A helical minibinder against a bacterial Cu-Zn superoxide dismutase

The starting design was a 76-residue minibinder that laid two helices across strands and loops of the Cu-Zn superoxide dismutase of Photobacterium leiognathi. All structures and binding effects described here, however plausible, were computed rather than measured.

Target sequence: QDLTVKMTDLQTGKPVGTIELSQNKYGVVFTPELADLTPGMHGFHIHQNGSCASSEKDGKVVLGGAAGGHYDPEHTNKHGFPWTDDNHKGDLPALFVSANGLATNPVLAPRLTLKELKGHAIMIHAGGDNHSDMPKALGGGGARVACGVIQ

Starting design: GSDDDDGDLSAKERERRSMIFLYNVQISRLKALLKILETRKKTAGGGARRALERIIRLSRRGIREMEAELMITKNQ

Backbone model:
């Protein structure tokens, strides 16, 4: 019933750990056990496609690009908070990475169910997440640094 | 002075305010999760209780670490 997602560094291809997904009546709890990440707050999102492969945009390789954009089944086309309704359903609370490069801090995504998440991808971004499309699109997370497929 | 007095926040100060906002939001949400988990633990037994105790411990540690980072950021 619970799911475990293996997470891989997109630049090196090496594992960075796992994220456990568990359902309760308030949503899905993401419990990471990750290492070798840059300390601080990172954008943390469900992406549309269940692939972590690279893609190409304008002749350039995009790491994790095959995952597509943020999971947005209602076609809101907005980035926002995990608990608001007029934004991507894949908008999760940011991932906190401690000073020693470990991420073990659970977060709750209140709008999600485990069932809907199978076949999508979890993405960790280089930058943070201000839960808005201003001043930078998609919360300002930028480049994709780690990814795992939810099977 | 007259030069750039209106709305002139340094890039460093904008980043500091953004980080304060992010830490406050994340801490608040983790505390809300913690309340949910503690309530569920009251009626849980066996393996379910042990799993909840683990997640609760991780959540409390996360709150403490983020509160420390928030205080460092506020004092910059």
């Amino acid at each position: 019933q619970d799911l475990t997602v293996k997470m891989t560094d997109l630049q090196t291809g090496k594992p960075v750990g796992t994220i456990e997904l568990s359902q309760n009546k308030y949503g899905v709890v993401f419990t990471p056990e990750l290492a070798d990440l840059t300390p601080g707050m990172h954008g943390f999102h469900i992406h549309q496609n269940g692939s972590c492969a690279s893609s190409e945009k304008d002749g350039k390789v995009v790491l994790g690009g095959a995952a597509g954009g943020h999971y947005d089944p209602e076609h809101t086309n907005k980035h926002g908070f995990p608990w608001t309704d007029d934004n991507h359903k894949g908008d999760l609370p940011a991932l906190f990475v401690s000073a020693n490069g470990l991420a073990t801090n659970p977060v709750l995504a209140p709008r999600l169910t485990l069932k809907e998440l199978k076949g999508h991808a979890i993405m960790i971004h280089a930058g943070g997440d201000n839960h808005s499309d201003m001043p930078k699109a998609l919360g300002g997370g930028g480049a994709r640094v780690a990814c795992g497929v939810i099977q | 002075g007259s030069d750039d007095d209106d709305g002139d926040l340094s890039a460093k100060e904008r980043e500091r305010r953004s980080m304060i906002f992010l830490y406050n939001v994340q801490i608040s949400r983790l505390k809300a999760l913690l309340k949910i988990l503690e309530t569920r633990k009251k009626t849980a037994g066996g393996g379910a209780r042990r799993a909840l105790e683990r997640i609760i411990r991780l959540s409390r540690r996360g709150i403490r670490e983020m509160e420390a980072e928030l205080m460092i950021t506020k004092n910059q």

On the binder's first helix, Met19, Tyr23 and Gln26 gathered around target Met41, and Gln26 hydrogen-bonded to the backbone of target Ala94. Binder Val25 and Arg29 rested on target Trp83, while Leu33 covered target Val29 and Pro106 through Leu108. The second helix lay over target Pro106 and Phe96.

With G62Y in place, the binder was predicted to hold the target more loosely than the starting design did. Binder Gly62, on the second helix, had only grazed target Asn105, and the tyrosine variant could not be placed reliably. There may have been no room for a ring where glycine had sat. The start remained the working design.

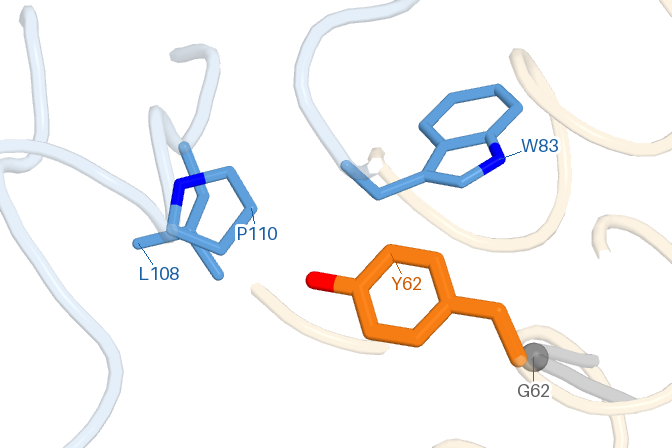
G62Y near target Trp83, Leu108 and Pro110, with the old binder laid onto the new pose, the old side chain gray, the new one orange and target residues blue. Throughout, dashed lines are the polar contacts of just the one model drawn; only those that persist from model to model count as bonds in the text.

The design combining R54I and L58K was computed to be a looser binder and was set aside. Binder Arg54 had formed salt bridges with target Glu20 and Glu33, and Leu58 had leaned on target Pro106. No dependable pose emerged, but losing the charge pairs or bringing a lysine to a nonpolar contact could each have been costly.

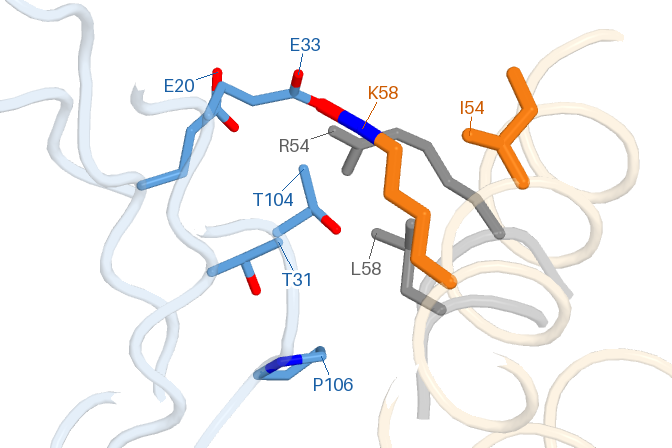
R54I and L58K with target Glu20, Glu33 and Pro106.

In predicted binding, Y23F with Q26W was a step backward, and the pair was dropped. Binder Tyr23 had touched target Met41 and Phe96, while Gln26 had fitted against Met41, Pro93 and Ala94. The new pose was uncertain. Tryptophan may have been too bulky for the glutamine's site, although loss of the tyrosine hydroxyl could also have mattered.

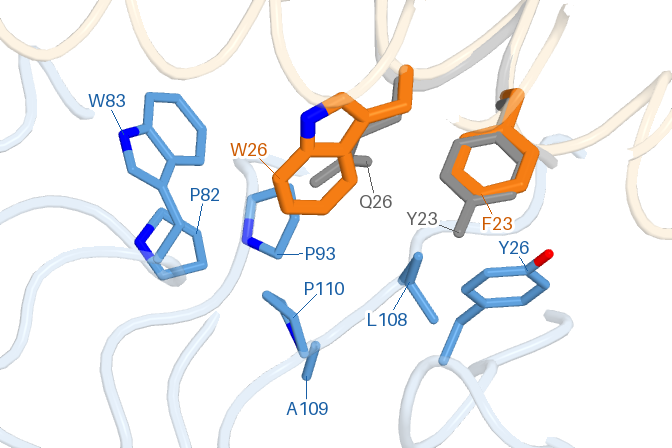
Y23F and Q26W near target Tyr26, Trp83, Pro93 and Leu108, with the old binder laid onto the new pose.

With R40E, modelled binding improved greatly. Arg40, on the binder's first helix, had scarcely reached target Asn24, whereas the glutamate settled against it. That contact alone hardly explained so large a gain; the reversed charge may also have suited neighbouring target Lys25. This became the working design.

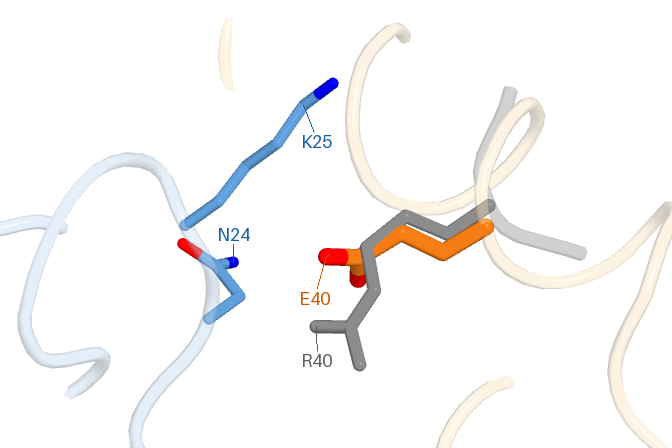
R40E beside target Asn24 and Lys25.

Once I55N was introduced, the binder was expected to bind about as before. Binder Ile55 had rested on target Pro106, and asparagine kept that contact while hydrogen-bonding to target Thr31. Elsewhere, binder Leu30 and Leu58 gained contacts, but Arg54 lost its salt bridge to target Glu33. These changes may have cancelled, and isoleucine was retained.

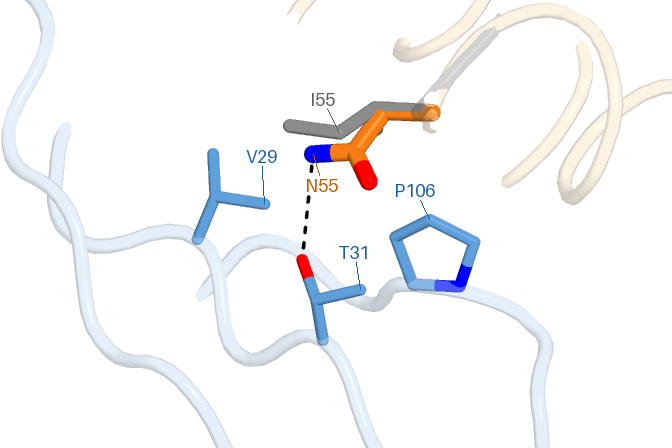
I55N with target Val29, Thr31 and Pro106.

The design carrying V25Y and I36S was predicted to bind less tightly than the working design and was not kept. Binder Tyr25 extended the valine's contact with target Trp83 to Phe81 and His131, and Ser36 still met target Tyr26. Serine presumably covered that aromatic ring less well than isoleucine, or the larger residue at 25 fitted awkwardly despite its reach.

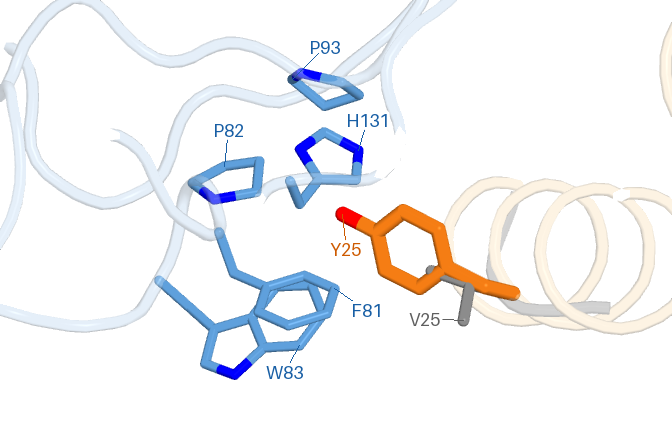
V25Y among target Phe81, Trp83 and His131.

In terms of computed binding, L22Q with L37F was a slight improvement. Binder Leu22 had lain against target Met41; the glutamine instead hydrogen-bonded to the backbone of target Asp129. Binder Leu37 had lacked a steady partner, while phenylalanine reached target Val29 and Pro106. Losses elsewhere, including the bond from binder Gln26 to target Ala94, perhaps limited the benefit. Both substitutions were carried forward.

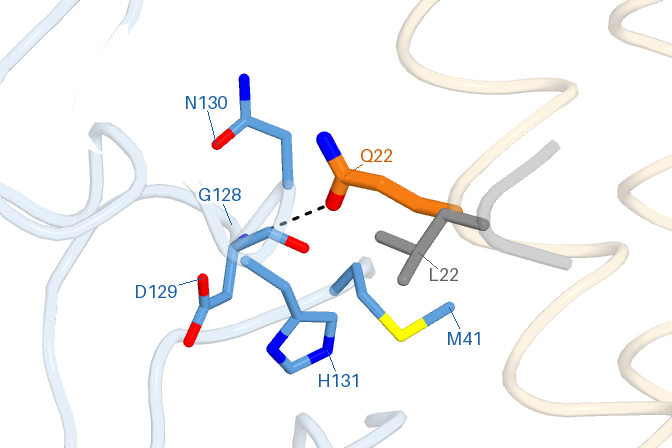
L22Q with target Met41 and the loop from Gly128 to His131.

With E65I, predicted binding held steady. Glutamate and isoleucine at this second-helix position both lay against target Phe96, suggesting that the contact needed only some side-chain carbon and gained little from extra hydrophobicity. The working design kept Glu65.

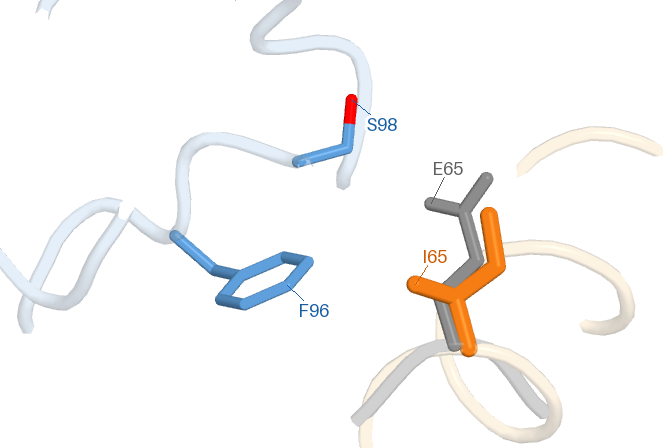
E65I beside target Phe96 and Ser98.

After R29E and E65Q were made together, modelled binding was much as before. Binder residue 29 stayed on target Trp83 and residue 65 on target Phe96, while binder Gln26 regained its backbone hydrogen bond. Neither aromatic contact appeared to depend on a particular charge. The working design was unchanged.

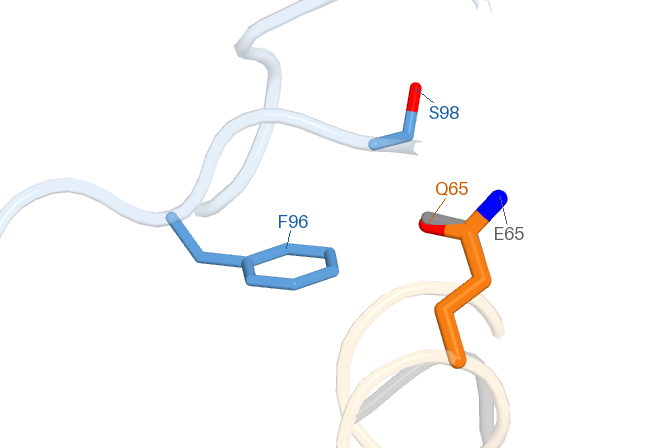
E65Q beside target Phe96 and Ser98.

The pairing of R29W and M66I gave a binder expected to be looser, and it was discarded. Binder Trp29 spread beyond target Trp83 to Pro93, Leu108 and Pro110, while Ile66 kept the methionine's contact with target Phe96. Binder Glu40 gained a salt bridge to target Lys25. However, binder Phe21 left target Phe81, and Gln26 lost its packing against target Pro93 and Ala94 despite recovering its hydrogen bond. The indole may have displaced its neighbours, though a cost from Ile66 could not be excluded.

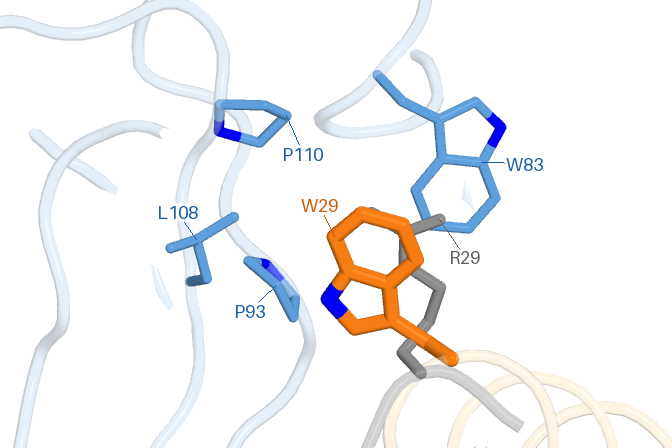
R29W among target Trp83, Pro93, Leu108 and Pro110.

For predicted binding, G62W was a large step backward from the working design. The glycine's light touch on target Asn105 gave way to a complex with no trustworthy pose. Together with the tyrosine result, this suggested that the second helix passed too close to the target to admit an aromatic side chain. Glycine stayed.

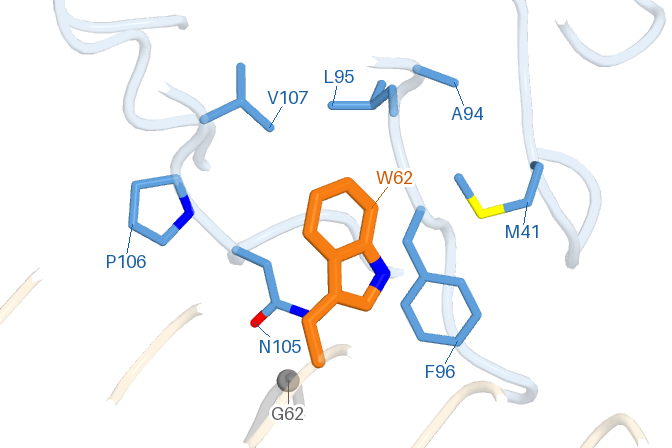
G62W with target Met41, Phe96, Asn105 and Pro106.

With F21A and F37D, computed binding remained about level. Binder Ala21 gave up the ring's contacts with target Phe81 and Asn130, and Asp37 left target Val29 and Pro106, merely brushing Asn24. Meanwhile binder Val25 picked up Phe81, Gln22 picked up Asn130, and Gln26 bonded to target Ala94 again. Such compensation might explain why both rings seemed dispensable, though the working design retained them.

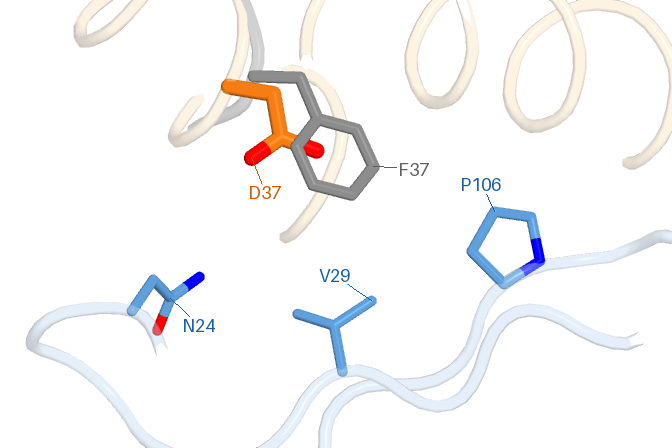
F37D with target Asn24, Val29 and Pro106.

Once R29A and L30S were introduced, the binder was predicted to grip the target more tightly. Binder Ala29 still touched target Trp83, and Ser30 exchanged the leucine's packing against target Asn105 and Pro106 for a hydrogen bond to Asn105. Binder Gln26 recovered its bond to target Ala94, while Val25 reached target Phe81 and Ser59 reached Pro106. Smaller side chains may have let the helices seat better, although neither substitution was tested alone. Both entered the working design.

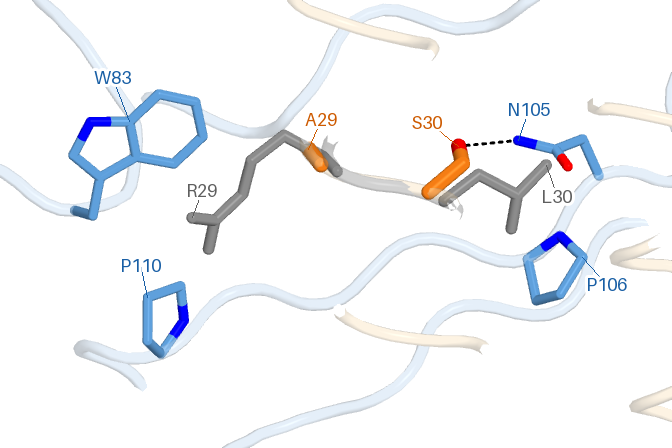
R29A and L30S with target Trp83, Asn105 and Pro106.

The design with V25Y and Q26Y was computed to bind far more loosely and was rejected. Binder Tyr26 kept the backbone bond to target Ala94 and added a hydrogen bond to His131, but Tyr25 touched only Trp83, losing the valine's contact with Phe81. Binder Phe21 also lost target Phe81 and Asn130, and Ala29 lost Trp83. Two adjacent rings may have pried this stretch of helix from the target's loops.

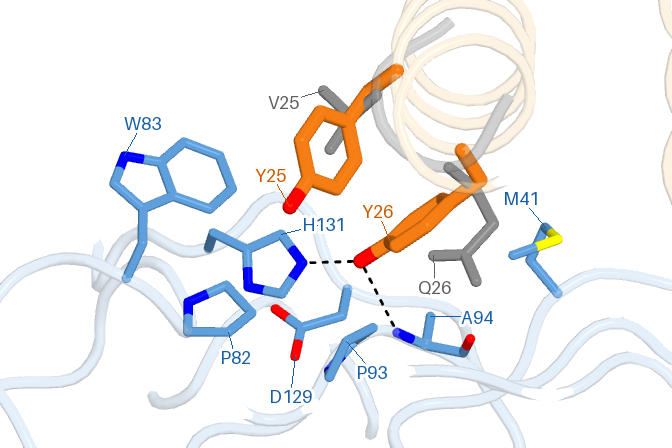
V25Y and Q26Y among target Met41, Trp83, Ala94 and His131.

The best design overall carried L22Q, R29A, L30S, L37F and R40E, and its predicted binding was far better than that of the start.

Final design: GSDDDDGDLSAKERERRSMIFQYNVQISASKALLKIFETEKKTAGGGARRALERIIRLSRRGIREMEAELMITKNQ

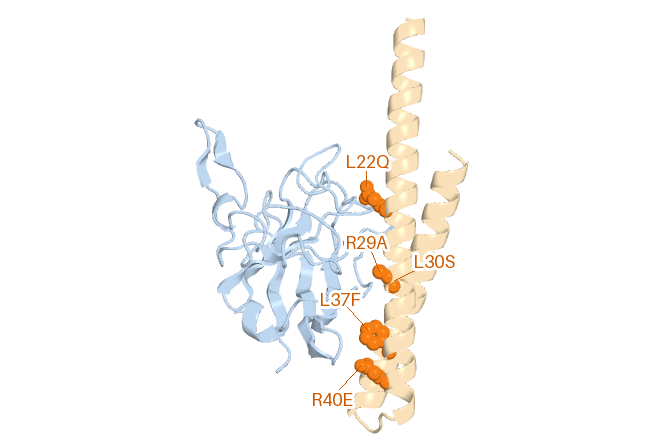
The final complex, with the target pale blue, the binder pale orange and side chains that differ from the start as orange spheres.

Against this target, the predictions favored a first helix that covered target Met41 with Met19, Tyr23 and Gln26, met Trp83 with compact Val25 and Ala29, and set nonpolar Leu33 and Ile36 against target Pro106 through Leu108 and Tyr26, respectively. Glutamate in place of arginine at binder position 40 gave the clearest single gain. Polar binder residues appeared to suit sites offering a partner: Gln22 and Gln26 at the target backbone, Ser30 at Asn105, and Arg54 at Glu33. On the second helix, positions 65, 66 and 69 covered target Phe96, with 65 accepting charged, polar or nonpolar side chains.

The predictions also favored keeping glycine at binder position 62 and, on the less certain evidence of paired substitutions, avoiding large aromatics at 25, 26 and 29. Such rings often reached more of the target, yet every design containing them was predicted to bind less well.